# Sequence variation in a nanobody designed against KaiB

The target is the bacterial circadian clock protein KaiB.

Target sequence: MNHDFVRLRLYVAGDSPNSQQARKNLQAFCEKHLVGCHVLEIVDVLLSLEQALEDGILMTPALVILSASPLRTVIGTLSDPQVVLNALQLAGIER

Starting nanobody, numbered sequentially along the chain: QVQLQESGGGSVQAGGSLRLSCVASGSISNILSTDWYRQAPGKQRELVAGINRNGIIKYGDFVKGRFTISRDNAKNTVYLQMDSLKPEDTAVYYCAAVQLGPGDRLNYYWGHGTQVTVSS

Modelled complex:
């Protein structure tokens, strides 16, 4: 409990193709790389705009690594898992 | 670009009512949500009410049934009906909108605000 529990939030825009793809890719990423050590929240901006405003989200889909300080965001469909792995490493998160 | 224009603010006695309007103009396609926020002097801006493109409505906890948000799509206008007003409702009320642009970019817009003053 004292290291490497990763809190993630994925901002999506309803059923847009890029949002659907990012959701699928991120779920697969978490199952492969973060089993048992992550919390993933999916936030649809059509339903919950306040959180997007608080996090300064300018594009969807957007992955926010909530465990990072400052917050680190990865934009896009997350089709290359190395992009997410690099963002976690840059945030200092051991996986 | 989206421009938001608030109107309907003013002074009323406690227990009174006001109706605020927010008219959107410009490139208004794909507005995802239109919200009302308020800010009193020395306080943080807070959500009053919002309505998204699917018609889902939300209210700040302090509203407690006193305010009603509605939308007229033909006029590109969102309304805030404020009833049973209290002195603590005194604030500048802002209209805000979020638009989904090309490439799934989120564009955020704010109106200039309209003053609401509620006296005892």
């Amino acid at each position: 409990m004292n290291h490497d529990f990763v809190r993630l939030r994925l901002y999506v825009a309803g059923d847009s193709p890029n949002s659907q793809q990012a959701r699928k890719n991120l779920q697969a990423f978490c199952e492969k790389h973060l089993v048992g050590c992550h919390v993933l929240e999916i936030v649809d901006v059509l339903l919950s705009l306040e959180q997007a405003l608080e996090d300064g989200i300018l594009m969807t889909p957007a992955l926010v690594i909530l465990s990072a300080s400052p917050l680190r965001t990865v934009i896009g469909t997350l089709s290359d898992p190395q992009v997410v792995l690099n963002a976690l490493q840059l945030a200092g998160i051991e996986r | 670009q989206v421009q938001l224009q608030e109107s309907g603010g003013g002074s009323v006695q406690a227990g009174g009512s006001l109706r605020l309007s927010c008219v959107a103009s410009g490139s208004i396609s794909n507005i995802l949500s239109t919200d009302w926020y308020r800010q009193a002097p020395g306080k943080q801006r807070e959500l009053v009410a919002g309505i998204n493109r699917n018609g889902i409505i939300k209210y700040g906890d302090f509203v407690k049934g006193r305010f009603t948000i509605s939308r007229d799509n033909a006029k590109n206008t969102v309304y805030l009906q404020m009833d049973s007003l209290k002195p603590e409702d005194t604030a500048v009320y802002y209209c805000a909108a979020v638009q989904l642009g090309p490439g799934d970019r989120l564009n955020y817009y704010w109106g200039h605000g309209t003053q609401v003053t509620v006296s005892s």

Every structure and outcome described here is computed by a predictive model, and none has been measured.

## 1. Positions 35, 100 and 106

In this binder, Asp35→Pro, Leu100→Phe and Leu106→Phe together reduce predicted binding. The mutant places proline in CDR1 and aromatic rings in CDR3. Neither it nor the starting nanobody can be placed reliably on KaiB, so contacts cannot explain the difference. The starting sequence is retained.

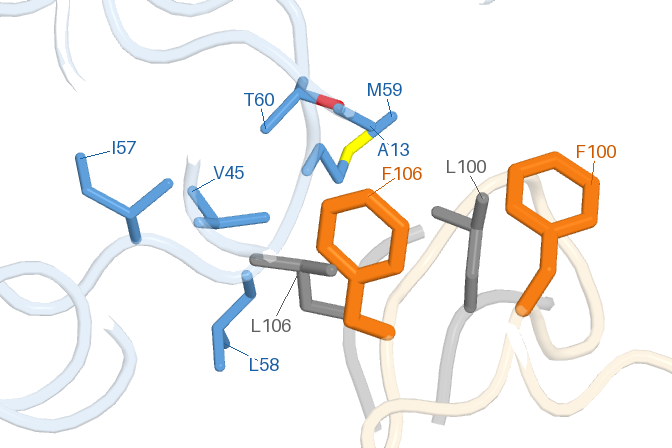
Leu106→Phe and Leu100→Phe, with old side chains in gray, new ones in orange and target residues, including Ala13, Val45 and Thr60, in blue. These views use one predicted model apiece and draw its polar contacts as dashes; the text goes by what most predictions agree on, which may be fewer bonds.

## 2. Positions 32, 56 and 104

As for Leu32→Tyr, Ile56→Trp and Asp104→Leu, the binder ends up binding worse in the model. The edits enlarge side chains in CDR1 and CDR2 and remove a charge from CDR3. The complex remains poorly defined, leaving the cause unknown, and the edits are dropped.

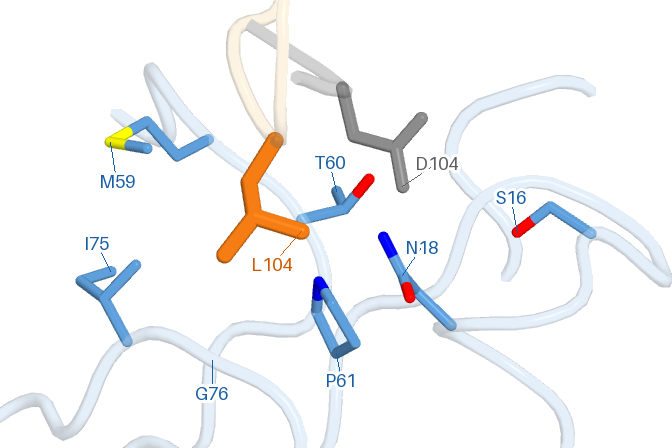
Asp104→Leu with target Ser16, Asn18 and Thr60.

## 3. Positions 35 and 100

The mutant carrying Asp35→Tyr and Leu100→Arg gives a large gain in predicted affinity. A well-defined complex now emerges. In CDR1, Tyr35 lies against target Leu46 and Leu49 and hydrogen-bonds to the Leu46 backbone, while Arg100 in CDR3 hydrogen-bonds to target Thr60. Either edit, or both, may fix the nanobody's orientation. This becomes the best design so far.

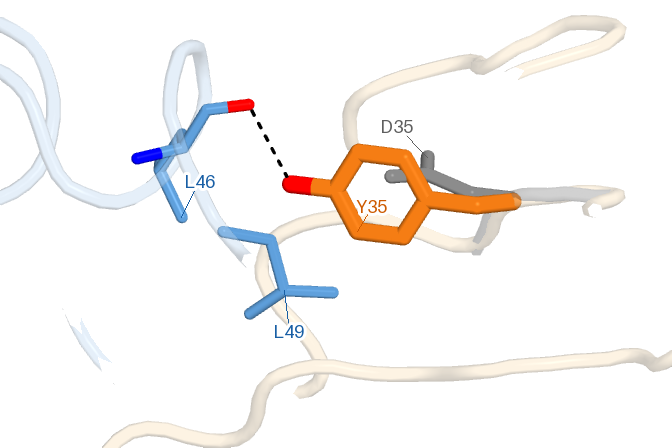
Asp35→Tyr with target Leu46 and Leu49, the old binder superimposed on the new pose.

## 4. Positions 33, 100 and 101

The Ser33→Val, Arg100→Leu and Gly101→Leu mutant shows much poorer predicted binding. Previously, Ser33 grazed target Leu46, Arg100 bonded to target Thr60, and Gly101 had no persistent partner. The mutant has no reliable placement and is discarded. Leucine cannot supply arginine's side-chain hydrogen bonds, and replacing glycine may also constrain CDR3.

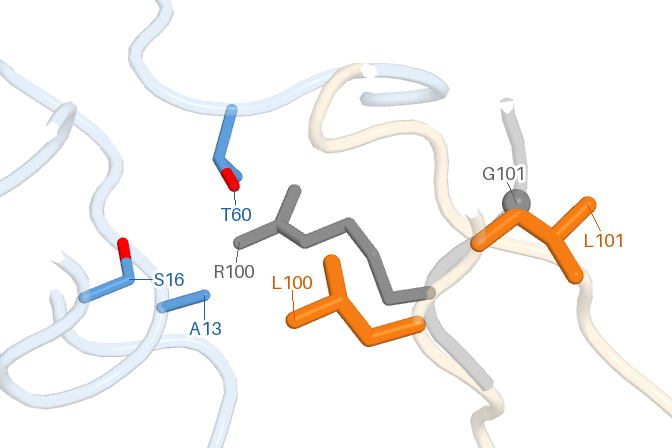
Arg100→Leu and Gly101→Leu with target Ala13, Ser16 and Thr60.

## 5. Positions 103, 105 and 108

In this binder, Gly103→Asn, Arg105→Phe and Tyr108→Phe sharply reduce predicted binding. Gly103 and Arg105 only brushed the target around Met59, whereas Tyr108 rested on target Val45, Leu49 and Leu53 and hydrogen-bonded to the Ile57 backbone. Removing the tyrosine hydroxyl may explain why the complex becomes uncertain, although the other edits could also disturb CDR3. None is kept.

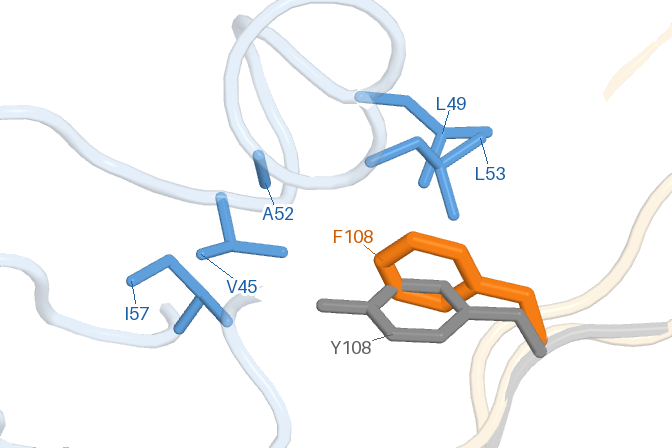
Tyr108→Phe with target Val45, Leu49, Leu53 and Ile57, the mutant superimposed on the earlier pose.

## 6. Positions 104, 106 and 108

As for Asp104→Gly, Leu106→Phe and Tyr108→Trp, the binder is expected to bind far worse. Asp104 hydrogen-bonded to target Asn18 and, backbone to backbone, to Thr60. Leu106 contacted target Ala13, Val45 and Thr60 and paired its backbone with Leu58. The mutant lacks a dependable pose and is set aside. Glycine may loosen this paired segment, while the larger rings may crowd it.

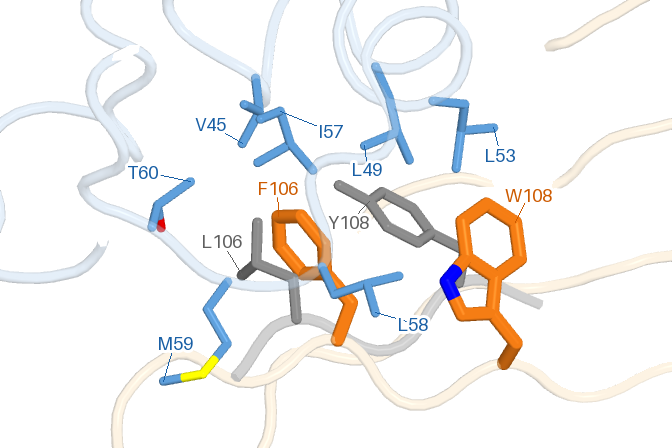
Leu106→Phe and Tyr108→Trp with target Val45, Leu49, Leu53 and Ile57 through Thr60.

## 7. Positions 58, 98 and 108

Combining Lys58→Thr, Val98→Ile and Tyr108→Arg brings a large loss of predicted affinity. Binder Lys58 only skimmed target Leu47, but Val98 sat against target Leu46 and Leu49, and Tyr108 covered neighbouring hydrophobic residues. Arginine's charge probably suits that surface poorly, and isoleucine adds bulk beside it. No convincing complex remains, and the edits are rejected.

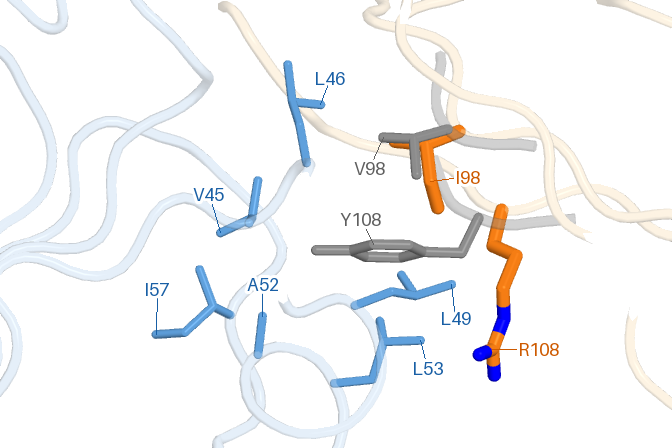
Tyr108→Arg and Val98→Ile with target Val45, Leu46, Leu49 and Leu53.

## 8. Positions 33, 35 and 53

The Ser33→Val, Tyr35→Asp and Arg53→Ile mutant shows better predicted binding. Val33 packs against target Leu46 and Leu49, plausibly suiting these leucines better than polar serine. The restored Asp35 contacts only target Leu49, and Ile53 brushes target Leu46 where arginine had no lasting contact.

Elsewhere, binder Asn52 gains a hydrogen bond to the target Leu46 backbone, Ile56 meets target Leu47, and Tyr37 shifts from target Leu49 to Leu53. Val98 loses its packing against target Leu46, and Arg100 its bond to target Thr60, so neither that bond nor Tyr35 appears indispensable. All three edits carry forward.

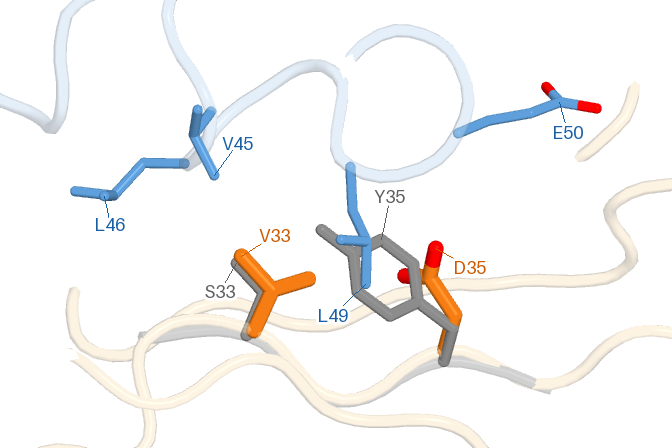
Tyr35→Asp and Ser33→Val with target Leu46 and Leu49, the old binder superimposed on the new pose.

## 9. Positions 33, 52 and 57

In this binder, Val33→Gly, Asn52→Arg and Ile57→Thr greatly reduce predicted binding. Arg52 keeps the bond to the target Leu46 backbone and adds packing against Leu46 and Leu49, but Gly33 scarcely reaches Leu49. Binder position 57 has no steady partner in either form. The lost valine packing may outweigh what arginine adds, and the mutant is dropped.

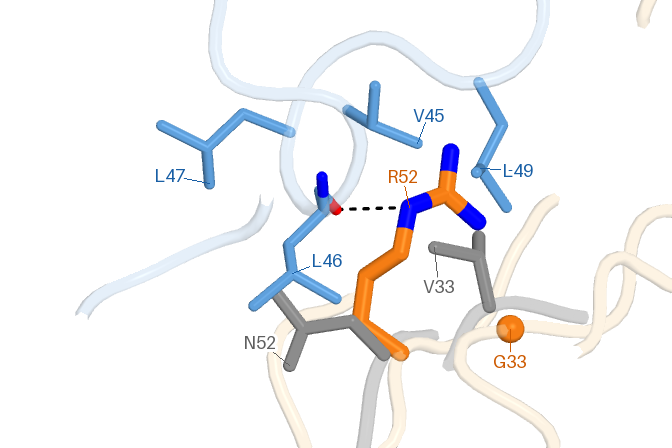
Asn52→Arg and Val33→Gly with target Leu46, Leu47 and Leu49.

## 10. Positions 104 and 105

As for Asp104→Ser and Arg105→Met, the binder ends up with weaker modelled binding. Ser104 preserves the backbone pairing with target Thr60 but loses the hydrogen bond to Asn18. Met105 settles against target Met59, which arginine touched only lightly. This suggests that the added packing does not repay the lost polar contact. Neither edit is retained.

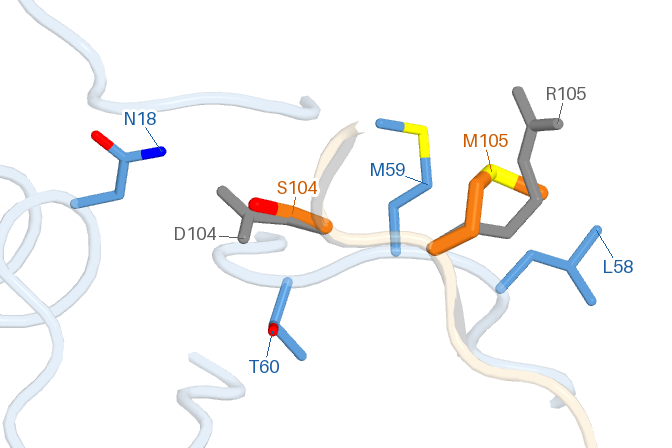
Asp104→Ser and Arg105→Met with target Asn18, Met59 and Thr60.

## 11. Positions 32, 106 and 108

The mutant carrying Leu32→Met, Leu106→Gly and Tyr108→Gln suffers a large loss of predicted affinity. Leu32 lay against target Leu46, Leu106 against target Val45 and Ile57 through Thr60, and Tyr108 against target Leu49, Leu53 and Ile57. Stripping so much nonpolar surface from CDR3 probably explains why the nanobody no longer docks reliably. The best design so far stands.

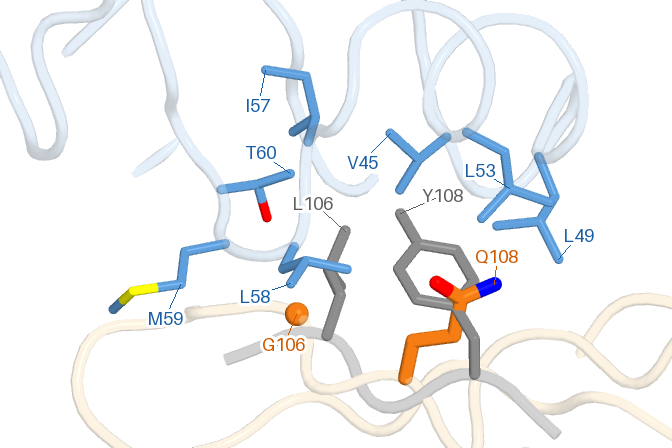
Leu106→Gly and Tyr108→Gln with target Val45, Leu49, Leu53 and Ile57 through Thr60.

## 12. Positions 35, 52 and 54

The Asp35→Trp, Asn52→Val and Asn54→Ile mutant shows much poorer computed binding. Trp35 reaches target Leu46 and Leu47 as well as Leu49. Val52 trades the hydrogen bond to target Leu46 for packing, and Ile54 loses a faint contact there.

Binder Tyr37 moves from target Leu53 to Leu49, while Val33 and Ile56 lose their packing against target Leu49 and Leu47, respectively. The bulky indole may gain its contacts at its neighbours' expense. The edits are discarded.

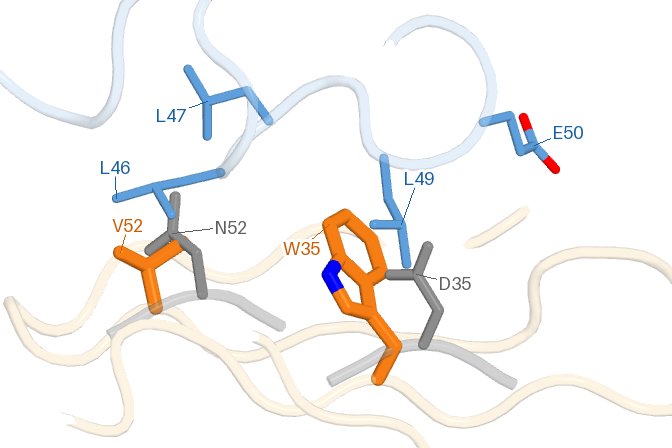
Asp35→Trp and Asn52→Val with target Leu46, Leu47 and Leu49.

## 13. Positions 32, 52 and 53

In this binder, Leu32→Gly, Asn52→Asp and Ile53→Pro boost predicted binding. Gly32 gives up most of its contact with target Leu46, Asp52 exchanges the bond to that residue's backbone for packing against target Leu47, and Pro53 merely grazes both.

The unedited Val33, however, gains a backbone-to-backbone hydrogen bond with target Leu46 and packing against Leu47 and Ser48, although binder Ile56 loses its packing, and Lys58 its hydrogen bond, with target Leu47. Glycine and proline may reshape the loops so that CDR1 sits closer. The mutant becomes the best design so far.

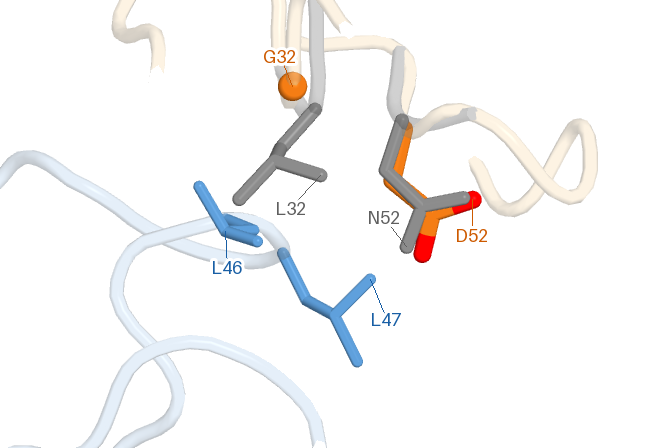
Asn52→Asp and Leu32→Gly with target Leu46 and Leu47, the old binder superimposed on the new pose.

## 14. Positions 32, 35 and 58

As for Gly32→Met, Asp35→Val and Lys58→His, the binder is predicted to bind far worse. Gly32 lay lightly on target Leu46, Asp35 contacted target Leu49, and Lys58 hydrogen-bonded to target Ser48. Methionine may disfavor the local backbone shape, and histidine lacks lysine's reach, but the complex is too uncertain to separate these possibilities. None of the edits is kept.

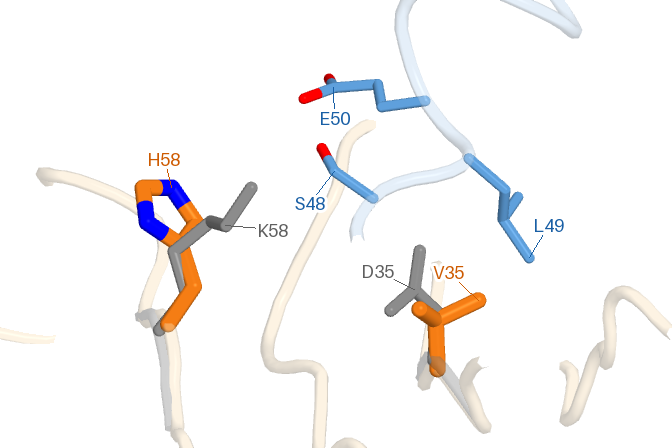
Asp35→Val and Lys58→His with target Ser48, Leu49 and Glu50, the mutant superimposed on the earlier pose.

## 15. Positions 33, 52 and 54

Combining Val33→Ile, Asp52→Asn and Asn54→Asp gives a loss of predicted affinity. Ile33 keeps the backbone bond with target Leu46 but no longer packs against Ser48. Asn52 still meets target Leu47, while Asp54 loses a marginal contact with it. Framework residues Tyr37 and Leu47 of the binder lose target Leu53 and Glu50, respectively, suggesting a shift in seating. The mutant is set aside.

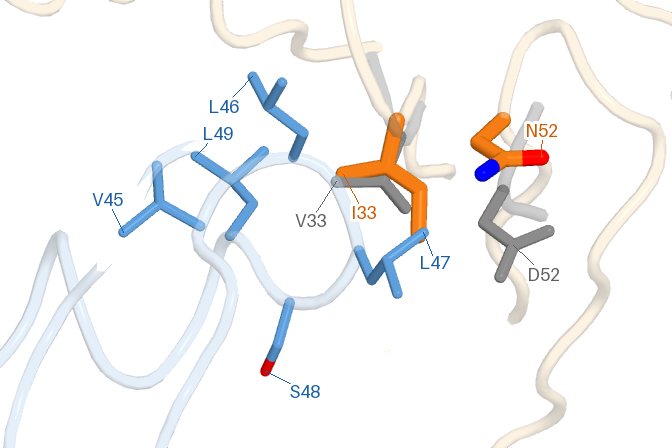
Val33→Ile and Asp52→Asn with target Val45 through Leu49.

## 16. Positions 52 and 53

The Asp52→Asn and Pro53→Phe mutant shows far poorer predicted binding. Phe53 presses against target Leu46, but Asn52 now only skims the target. Binder Val33 loses its backbone bond with target Leu46 and its packing against Leu47 and Ser48. Because that bond survived Asn52 in the preceding mutant, replacing proline is the likelier cause of its loss. Both edits are dropped.

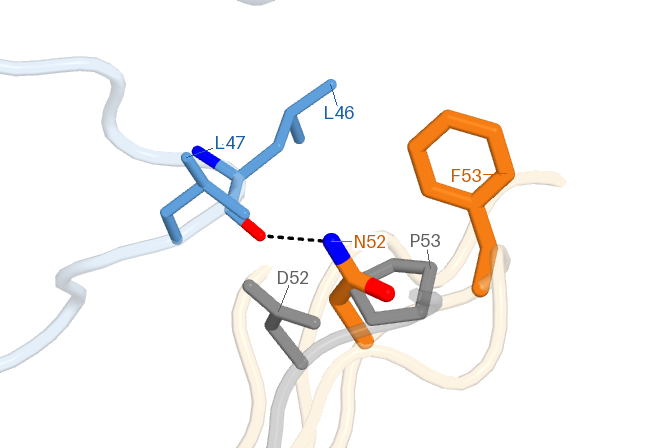
Asp52→Asn and Pro53→Phe with target Leu46 and Leu47.

## 17. Positions 33, 52 and 53

In this binder, Val33→Trp, Asp52→Trp and Pro53→Leu strongly reduce modelled binding. Trp33 hydrogen-bonds to the target Leu47 backbone but forfeits the pairing with Leu46 and the packing against Ser48 and Leu49. Trp52 still meets target Leu47, whereas binder Leu53 has no steady partner. Tyr37 and Val98 also lose target Leu53 and Val45, respectively. The large rings may hold the surfaces apart, and the mutant is rejected.

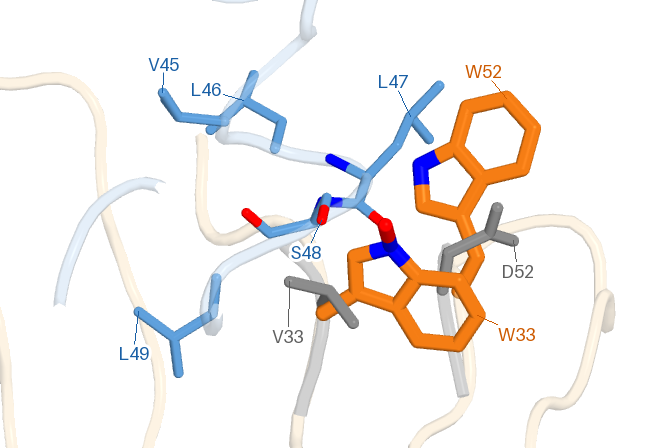
Val33→Trp and Asp52→Trp with target Val45 through Leu49.

## 18. Positions 33 and 35

As for Val33→Ile and Asp35→Glu, the binder ends up binding worse in the prediction. Ile33 retains valine's contacts, and Glu35 adds a hydrogen bond to the backbone of target Leu49 while still packing against it. The contacts therefore do not explain the decline. The shorter side chains are retained.

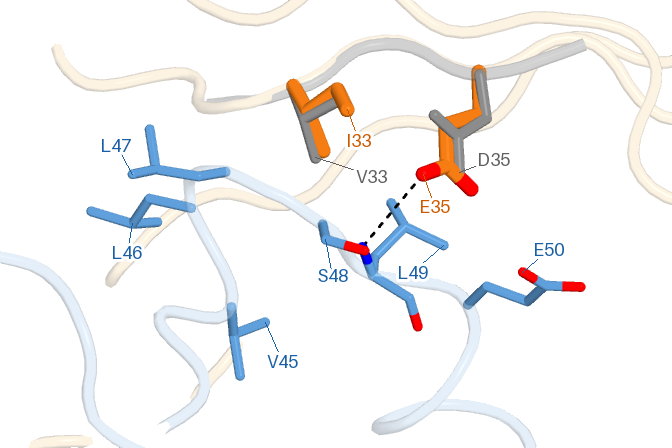
Val33→Ile and Asp35→Glu with target Val45 through Glu50.

## 19. Positions 35 and 99

The mutant carrying Asp35→Phe and Gln99→Arg incurs a large loss of predicted affinity. Asp35 rested against target Leu49, and Gln99 in CDR3 hardly reached target Leu46. A ring might seem suited to these leucines, yet the complex becomes ill-defined, perhaps through crowding or the change in charge. Neither edit carries forward.

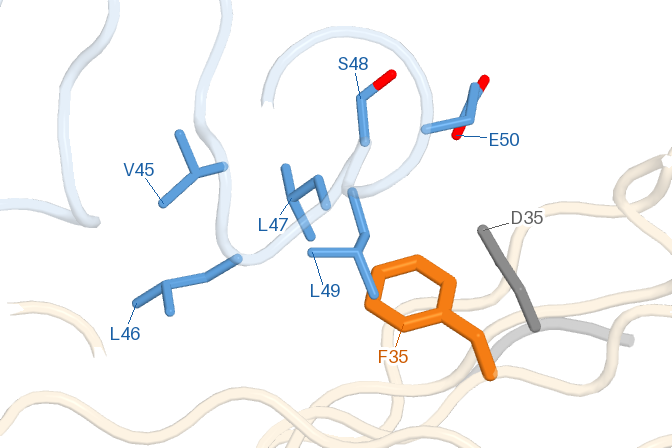
Asp35→Phe with target Val45 through Glu50.

## What the predictions favor against KaiB

The best design overall is mutant 13, which has a confidently modelled interface and far better predicted binding than the start. Its net edits are Leu32→Gly, Ser33→Val, Asn52→Asp, Arg53→Pro and Leu100→Arg.

Final sequence: QVQLQESGGGSVQAGGSLRLSCVASGSISNIGVTDWYRQAPGKQRELVAGIDPNGIIKYGDFVKGRFTISRDNAKNTVYLQMDSLKPEDTAVYYCAAVQRGPGDRLNYYWGHGTQVTVSS

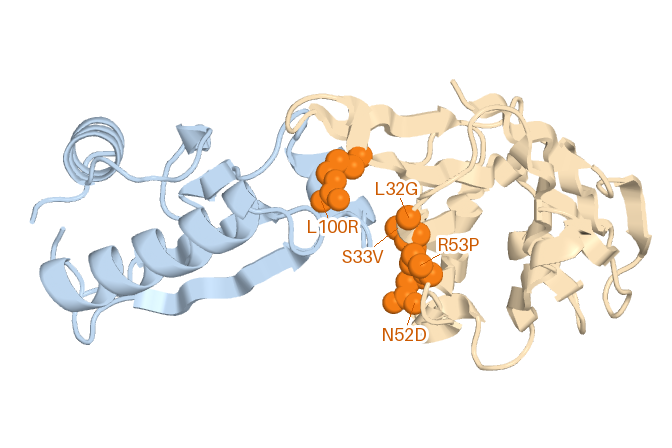
The final complex, with KaiB in pale blue, the nanobody in pale orange and side chains that differ from the start as orange spheres.

The predictions favor closely fitted hydrophobic packing combined with hydrogen bonds to the backbone of two KaiB loops. Because edits always came in groups, individual preferences remain inferences.

At the first loop, the binder's compact Val33 covers target Leu46 through Leu49 and pairs with the Leu46 backbone, an arrangement seen with Gly32 and Pro53 in place. Around it, Asp35, Asp52 and Val98 contact the same leucines, and the long Lys58 bonds to target Ser48. Framework Tyr37 and Trp110 lie against target Leu53, and binder Leu47 against target Glu50.

At the second loop, binder Asp104 and Leu106 pair with the backbones of target Thr60 and Leu58. The favored side chains are a hydrogen-bonding aspartate at 104 for target Asn18, an aliphatic leucine at 106 for target Val45 and Ile57, and a tyrosine at 108 that covers target Leu53 and bonds to the Ile57 backbone. Arg105 rests on target Met59, and Arg100 offers a long hydrogen-bond donor to the target Ala13 backbone.

The predictions disfavor combinations that remove or enlarge Val33, replace Pro53, or disturb Asp104, Leu106 or Tyr108. Added bulk at binder positions 35 and 52 also generally fares poorly, with the early Tyr35 mutant as the exception. Extra contacts on KaiB's leucines appear to be worth little when they displace existing packing and backbone hydrogen bonds.